Nanobody design against a histidine triad protein

The target is a histidine triad protein from the Parcubacteria group.

Target sequence: MCIFCSIASGETPAHRLYEDEKTLAFLEIDPSSPGHTMVIPQKHVEDFMDLDGNLMSAVMETVQKVAGMIEKGLGADNFTIGVNSGKIVGRHVEHVHVHIIPRFPDDGGHYIQGVVKRPVQDTLEEIREKITKHGN

Starting nanobody, numbered sequentially along the chain: QVQLQESGGGLVQAGGSLRLSCVASGRDSKLKLVVWFRQAPGKERKFVAAILLEMIKYAESVKGRFTISRDNAKNTVHLQMNSLKPEDTAVYYCHSGYSFGAYQYWGKGTQVTVSS

In silico complex, binder last:
């Protein structure tokens, strides 16, 4: 039993923004900004890489809809939207959740590419080749 | 870093009462969400009650008998269990999160045994 499954079933309370048959959106309880929202599949899927195409589409459609609701309700029209995938990236709940983080002038935040700084020693062509040689 | 500790379990006769506590320590953050689960021998963990700020939910099987409450000054959540039944026998766990996406914690559990 995971906490997001408990929220989806209605056992654990949450500040819900939107739900349909496949998806649920609710507020983060320790938000990075006003309107910081989680979007999840209703069913338990542990990681982004495990989503099937139909469920992935449903989740991302809900992300767009809820971002629009946030824009109308808070006047926020800039977002950082993302998913932590894998076990080492600080993901503490093993149920897929997409973050919608509203952005504001002078919010102290960074661009998404600033999350990680790891020097790259190989050339771009070497990296491209390593990535594509196991399945185009 | 948050550590959770349950207390207040024990042996009680049917119709009796127990008061469980879930205490958080190790940081200044207050508990926002606390969920009580229970696990009977050979069974899956089942939801009992939850408190998120002012919002409270109970499992139907305990509604009217159990009361969840919060003491913010002590960073503690209580589960008052009245009119106990043998079916309430289980290990009771508190589960808490400072943040949905980052911090989720489990206590080690406290045994509740209700004799008929």
């Amino acid at each position: 039993m995971c906490i997001f499954c408990s929220i989806a079933s209605g056992e654990t309370p949450a500040h819900r923004l939107y739900e349909d048959e496949k998806t649920l959106a609710f507020l983060e309880i320790d938000p990075s900004s006003p309107g910081h929202t989680m979007v999840i599949p209703q069913k338990h899927v542990e990681d982004f890489m495990d989503l099937d195409g139909n469920l992935m589409s449903a989740v991302m459609e809900t992300v767009q809809k809820v971002a629009g609701m946030i824009e109308k309700g808070l006047g926020a029209d800039n977002f950082t939207i993302g998913v932590n995938s894998g076990k080492i990236v600080g993901r503490h709940v093993e149920h897929v959740h997409v973050h919608i983080i509203p952005r504001f002038p002078d919010d102290g935040g960074h661009y998404i590419q600033g999350v990680v700084k790891r020097p790259v020693q190989d050339t771009l062509e070497e990296i491209r080749e390593k990535i594509t040689k196991h399945g185009n | 870093q948050v550590q959770l500790q349950e207390s207040g379990g024990g042996l009680v006769q049917a119709g009796g009462s127990l008061r469980l506590s879930c205490v958080a320590s190790g940081r200044d953050s207050k508990l926002k969400l606390v969920v009580w689960f229970r696990q009977a021998p050979g069974k899956e963990r089942k939801f009992v009650a939850a408190i998120l700020l002012e919002m409270i939910k109970y499992a139907e099987s305990v509604k009217g008998r159990f009361t969840i409450s919060r003491d913010n000054a002590k960073n503690t959540v209580h589960l008052q269990m009245n009119s106990l039944k043998p079916e309430d026998t289980a290990v009771y766990y508190c589960h808490s999160g400072y943040s949905f996406g980052a911090y989720q914690y489990w206590g080690k559990g406290t045994q509740v045994t209700v004799s008929s």

Nothing here is measured experimentally; all structures and binding effects are computational predictions.

Round 1 introduces A50Y in the binder's CDR2 loop and S99N in CDR3. Predicted binding is far weaker than for the starting baseline. There, A50 rests against target P13 and S99 hydrogen-bonds to target E28. The variant cannot be placed reliably, so its contacts are unknown, though tyrosine may be too bulky beside P13.

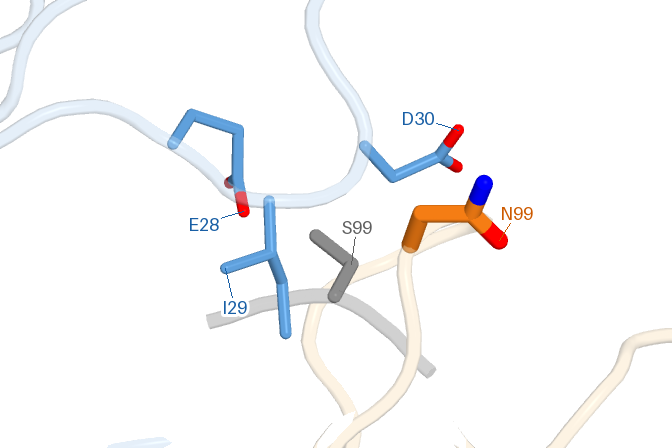
S99N laid onto the earlier pose near target E28, I29 and D30, with the old side chain gray, the new one orange and target residues blue. The close-ups each come from a single predicted structure, whose polar contacts are dashed; the description keeps to bonds found in a majority of the models.

Round 2 tries K32R and L33G in CDR1, and predicted affinity is much lower. Baseline K32 hydrogen-bonds to the backbone of target I29 and forms a salt bridge with D30, while L33 lies against target I3 and T12. No dependable pose emerges. Glycine removes a hydrophobic side chain and loosens the backbone, a plausible cost that cannot be separated from the effect of arginine.

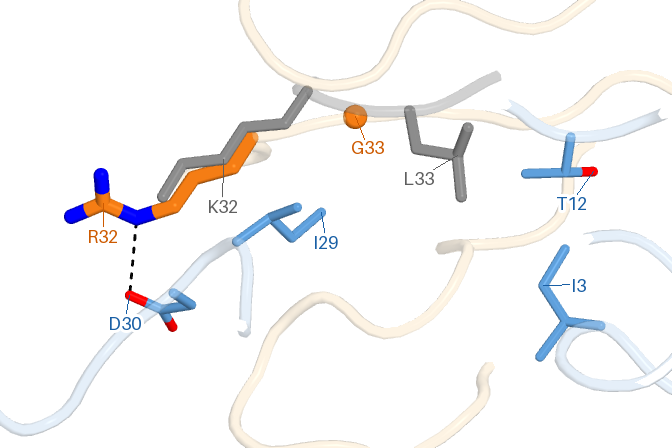
K32R and L33G with target I3, T12, I29 and D30.

Round 3 combines L33E, L52S and G97S, which come out far behind in the prediction. In the baseline, L33 meets target I3 and T12, L52 meets target P13 and I29, and G97 only grazes I29. The new binding mode is uncertain, but making both leucines polar probably sacrifices hydrophobic packing.

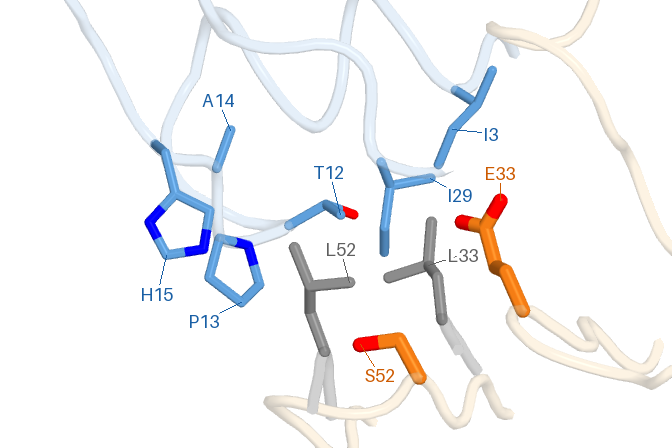
L33E and L52S near target I3, T12, P13 and I29.

Round 4 makes Y98P and A102G in CDR3. Predicted affinity is higher, and this becomes the baseline. Like the tyrosine, P98 only brushes target I29 and D30. G102 gives up a backbone hydrogen bond to target H92, S99 loses its bond to target E28, and F100 gains contact with target A14. Since hydrogen bonds are lost, the benefit may lie in loop shape, with proline restricting one point and glycine freeing another.

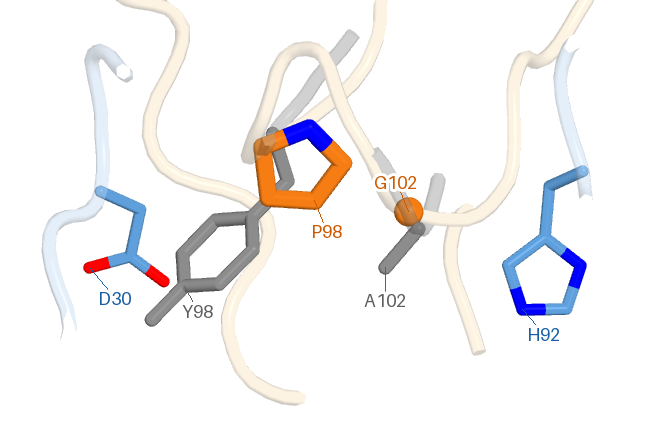
Y98P and A102G beside target D30 and H92.

Round 5 brings V35L, M55T and Y103Q, a set computed to be strongly unfavorable. Beforehand, V35 contacts target T12, M55 spans target P13, A14 and H15, and Y103 leans on target H92. The variant has no trustworthy pose. Leucine might crowd its site, or the short, branched threonine might lack methionine's reach.

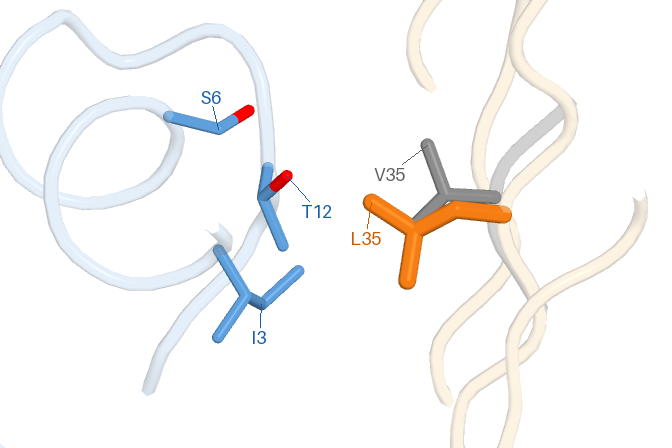
V35L near target I3, S6 and T12.

In round 6, G101S alone makes predicted binding stronger and is carried forward. The binder keeps its backbone hydrogen bond to target E28, and the serine hydroxyl adds another to the same residue. Neighboring F100 also reaches target M38. A small donor seems well suited here, engaging the carboxylate while adding little bulk.

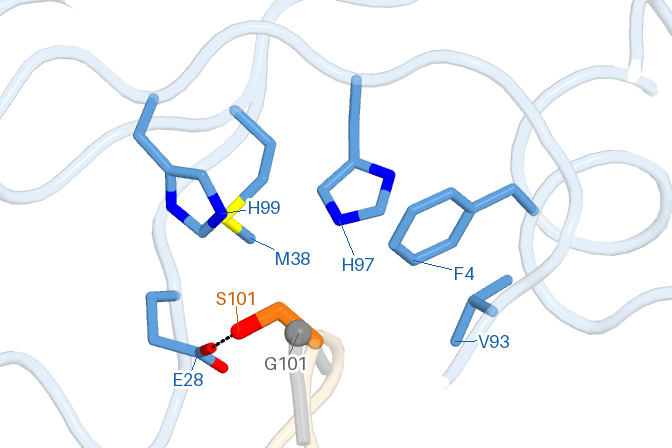
G101S among target E28, M38, H97 and H99.

Round 7 pairs K32R with S101E, and predicted affinity is lower. R32 keeps the bond to the target I29 backbone and adds packing and a salt bridge to target D30. E101 abandons both bonds to target E28, bonding instead to target H97 and the H92 backbone. Binder F37 and H95 lose their respective contacts with target M1 and I3. Repulsion between the two glutamates may outweigh the new interactions.

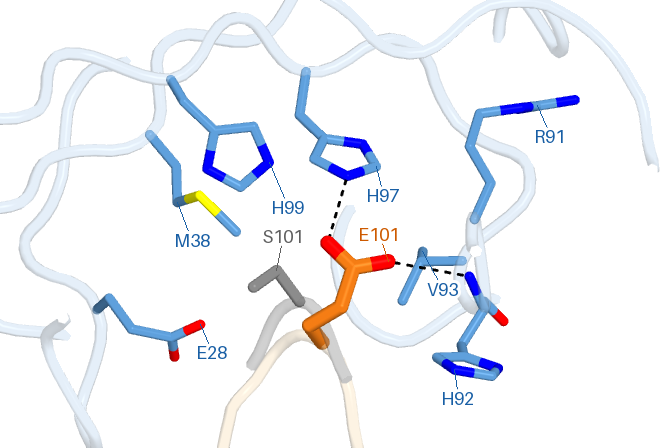
S101E with target E28, H92, H97 and H99.

Round 8 tests S99N by itself, and it comes out behind in the prediction. Serine lightly touches target E28, I29 and D30, whereas asparagine presses against E28 and D30 without adding a hydrogen bond. It may be shielding these acids from water while offering little in return.

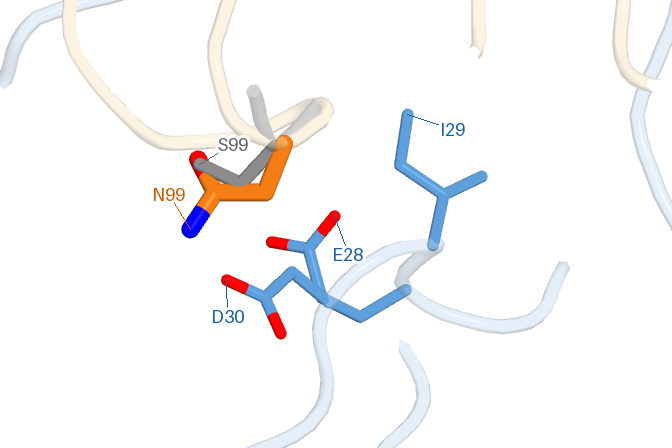
S99N beside target E28, I29 and D30.

With S99G and S101E in round 9, predicted binding is weaker. G99 stays as marginal at the interface as the serine. E101 again trades target E28 for H92 and H97, and packing on target M1, I3 and P13 is reduced. The repeated pattern points toward the glutamate, although it is never tested alone.

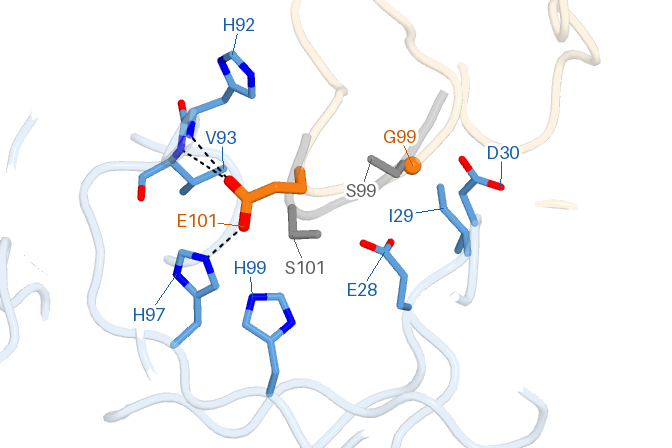
S99G and S101E near target E28, D30, H92 and H97.

Round 10 places L52K and E54Q in CDR2. Predicted affinity is far lower. K52 exchanges packing against target P13 and I29 for a hydrogen bond to target H15, while position 54 has no lasting contact either way. Binder M55 loses target A14 and H15, and K32 loses its backbone partner at target I29. A charged group appears to be a poor substitute for leucine on this nonpolar patch.

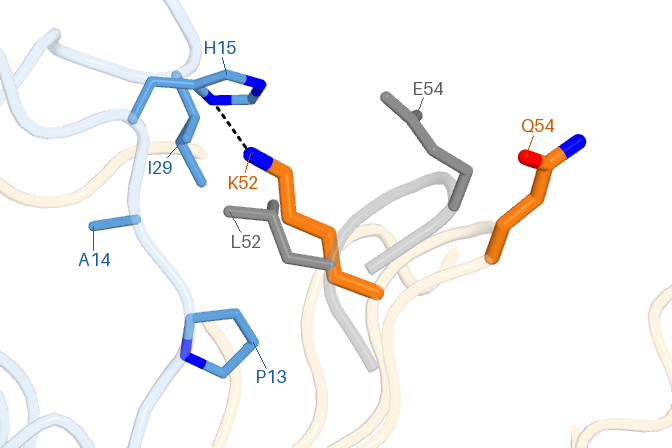
L52K and E54Q with target P13, A14, H15 and I29.

Round 11, with A50K and L52I, falls far behind in the prediction. K50 hydrogen-bonds to target T12, and I52 touches target T12 and I29, but neither retains target P13. Binder F37, F47 and H95 also lose target M1, E11 and I3, respectively. Despite some gains elsewhere, the long lysine or the differently branched isoleucine may shift how the whole binder sits.

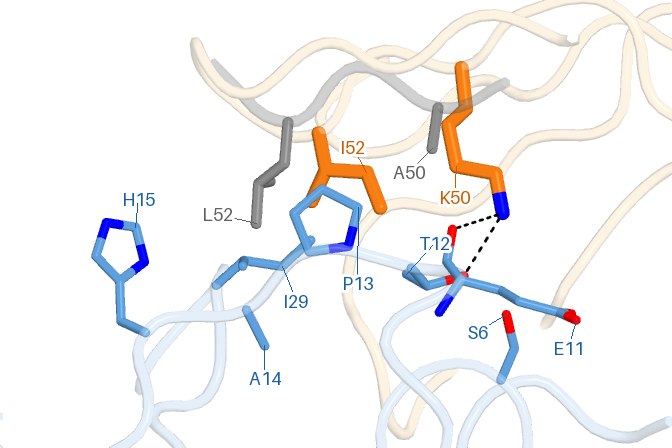
A50K and L52I near target E11, T12, P13 and I29.

The round 12 replacement, S99W, is computed to be highly unfavorable. Tryptophan lies against target E28 and D30, which serine hardly reaches. As with asparagine, more contact brings no benefit, and the larger penalty fits the idea that covering these carboxylates with bulk is costly.

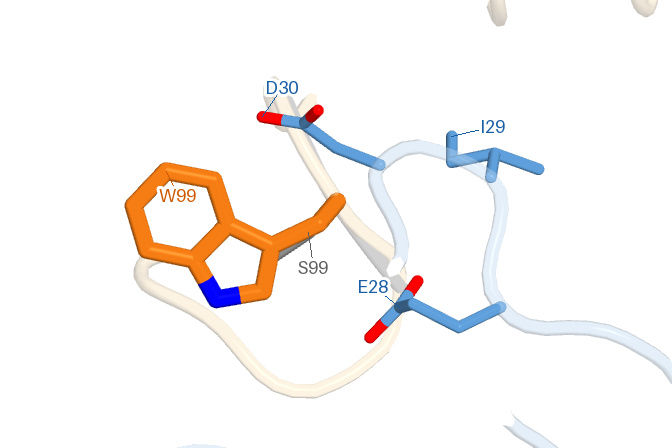
S99W beside target E28, I29 and D30.

Round 13 applies L52N and L53S, and predicted binding is weaker. N52 no longer holds target P13 and I29, and S53 loses a faint contact with target H15. Binder E54 gains a hydrogen bond to H15, but M55 again slips off target A14 and H15. Together with rounds 3 and 10, this suggests that position 52 needs a hydrophobic side chain.

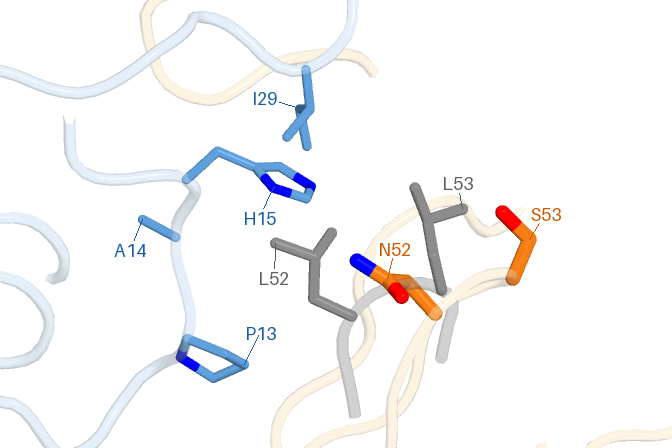
L52N and L53S with target P13, A14, H15 and I29.

Round 14 tries S101R. Predicted affinity is much lower. Arginine retains the backbone bond to target E28, replaces the hydroxyl bond with a salt bridge, and reaches target H99 and the D30 backbone. Binder Q104 loses target V93. These mostly attractive contacts do not explain the drop; fitting a large charged group into a confined site may cost more than it returns.

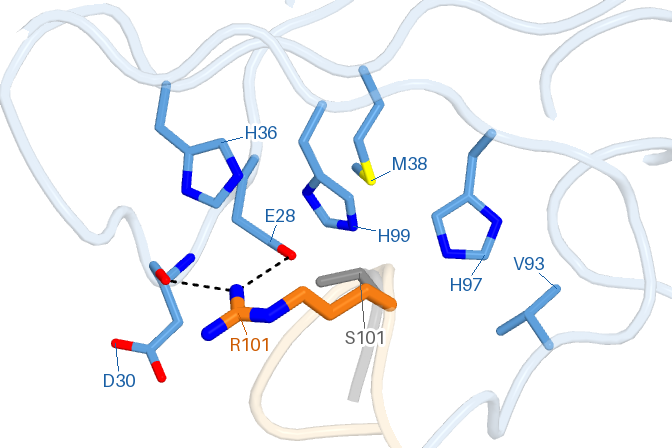
S101R among target E28, D30, V93 and H99.

Round 15 combines L31F, F100L and Y103P. The set comes out ahead in the prediction and becomes the baseline. Position 31 has no steady target contact before or after. L100 keeps the hydrophobic contacts with target F4, I7, F26, I29 and M38 and the backbone bond to E28, shedding packing on A14 and E28. P103 still rests on target H92, and L52 gains target H15. Leucine may fit the pocket better, or proline may steady CDR3, but no replacement can be credited individually.

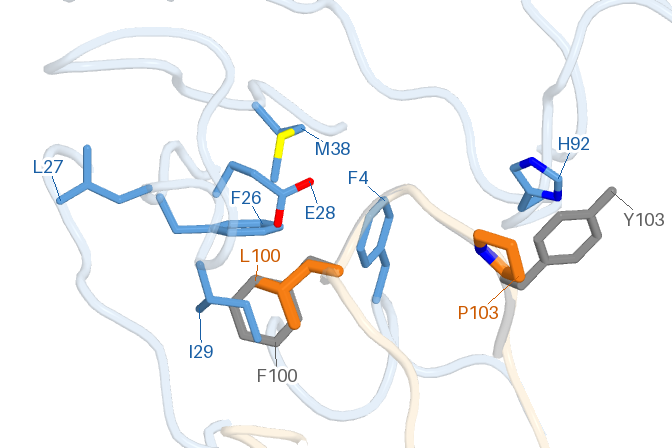
F100L and Y103P near target F4, F26, I29, M38 and H92.

In round 16, V35A is computed to be unfavorable. Valine only skims target I3 and T12, and alanine makes no persistent contact. Binder L33 loses target T12 and L52 loses target H15, although other contacts appear, including the salt bridge from K32 to target D30. Valine may matter mainly by supporting its neighbors.

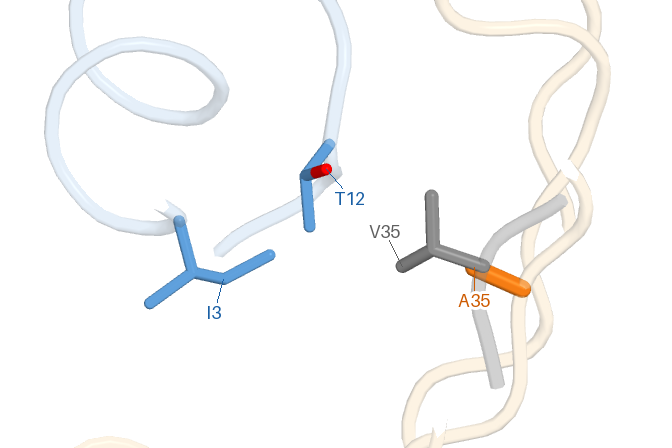
V35A with target I3 and T12.

Round 17 makes P103Q, and predicted affinity is about the same, so the baseline keeps proline. Packing against target H92 gives way to a hydrogen bond with that residue, apparently an even exchange.

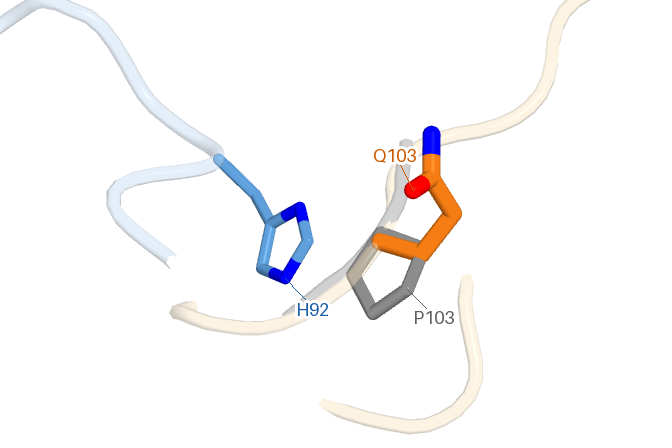
P103Q beside target H92.

Round 18 tests L53F, which leaves predicted binding essentially unchanged and is not retained. Phenylalanine settles against target H15, which leucine only grazes. The added contact seems too peripheral to matter.

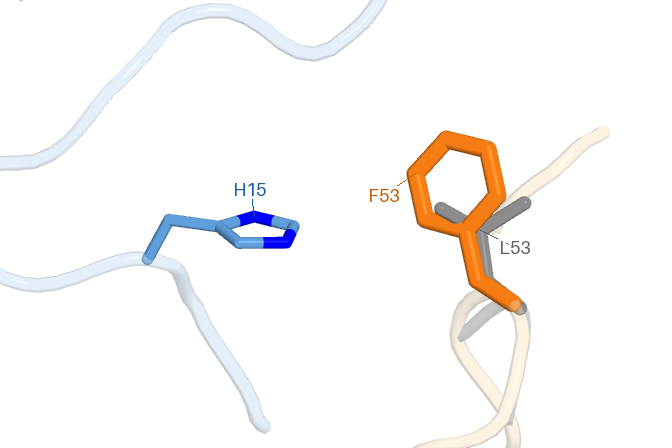
L53F beside target H15.

The best design overall is the round 15 baseline, carrying L31F, Y98P, F100L, G101S, A102G and Y103P. Its predicted binding is far stronger than that of the start, and its interface is modelled with confidence.

Final sequence: QVQLQESGGGLVQAGGSLRLSCVASGRDSKFKLVVWFRQAPGKERKFVAAILLEMIKYAESVKGRFTISRDNAKNTVHLQMNSLKPEDTAVYYCHSGPSLSGPQYWGKGTQVTVSS

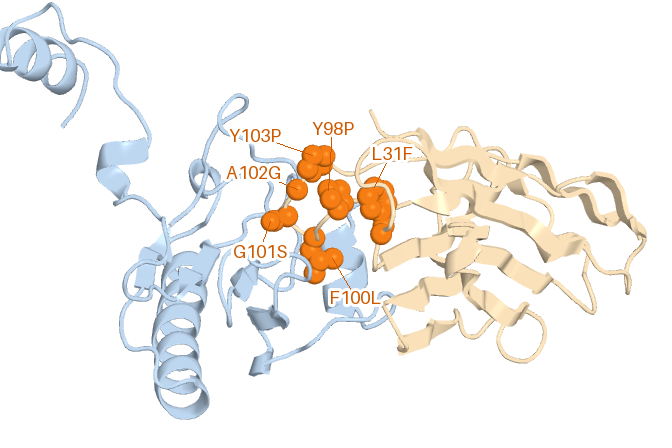
The final complex, with the target pale blue, the binder pale orange and side chains that differ from the start as orange spheres.

For this target, the predictions favor a CDR3 that sets a hydrophobic residue at position 100 among target F4, I7, F26, I29 and M38, while the backbones of binder 100 and 101 and the hydroxyl of S101 hydrogen-bond to target E28. They favor a small serine at 99, and proline at 98 together with glycine at 102. Position 103 accepts proline or glutamine against target H92, and position 53 accepts leucine or phenylalanine.

Outside CDR3, the favored binder surrounds target P13 with small A50 and nonpolar L52 and M55. It keeps K32 on the target I29 backbone, L33 on target T12 with V35 nearby, and framework aromatics F37, W106 and F47 on target M1 and E11. The predictions argue against bulk at 99, long charged side chains at 101 and alanine at 35. On the less direct evidence of combined replacements, they also disfavor large residues at 50 and the loss of either leucine at 33 or 52. An extra hydrogen bond or salt bridge is not expected to help when it displaces this close nonpolar fit.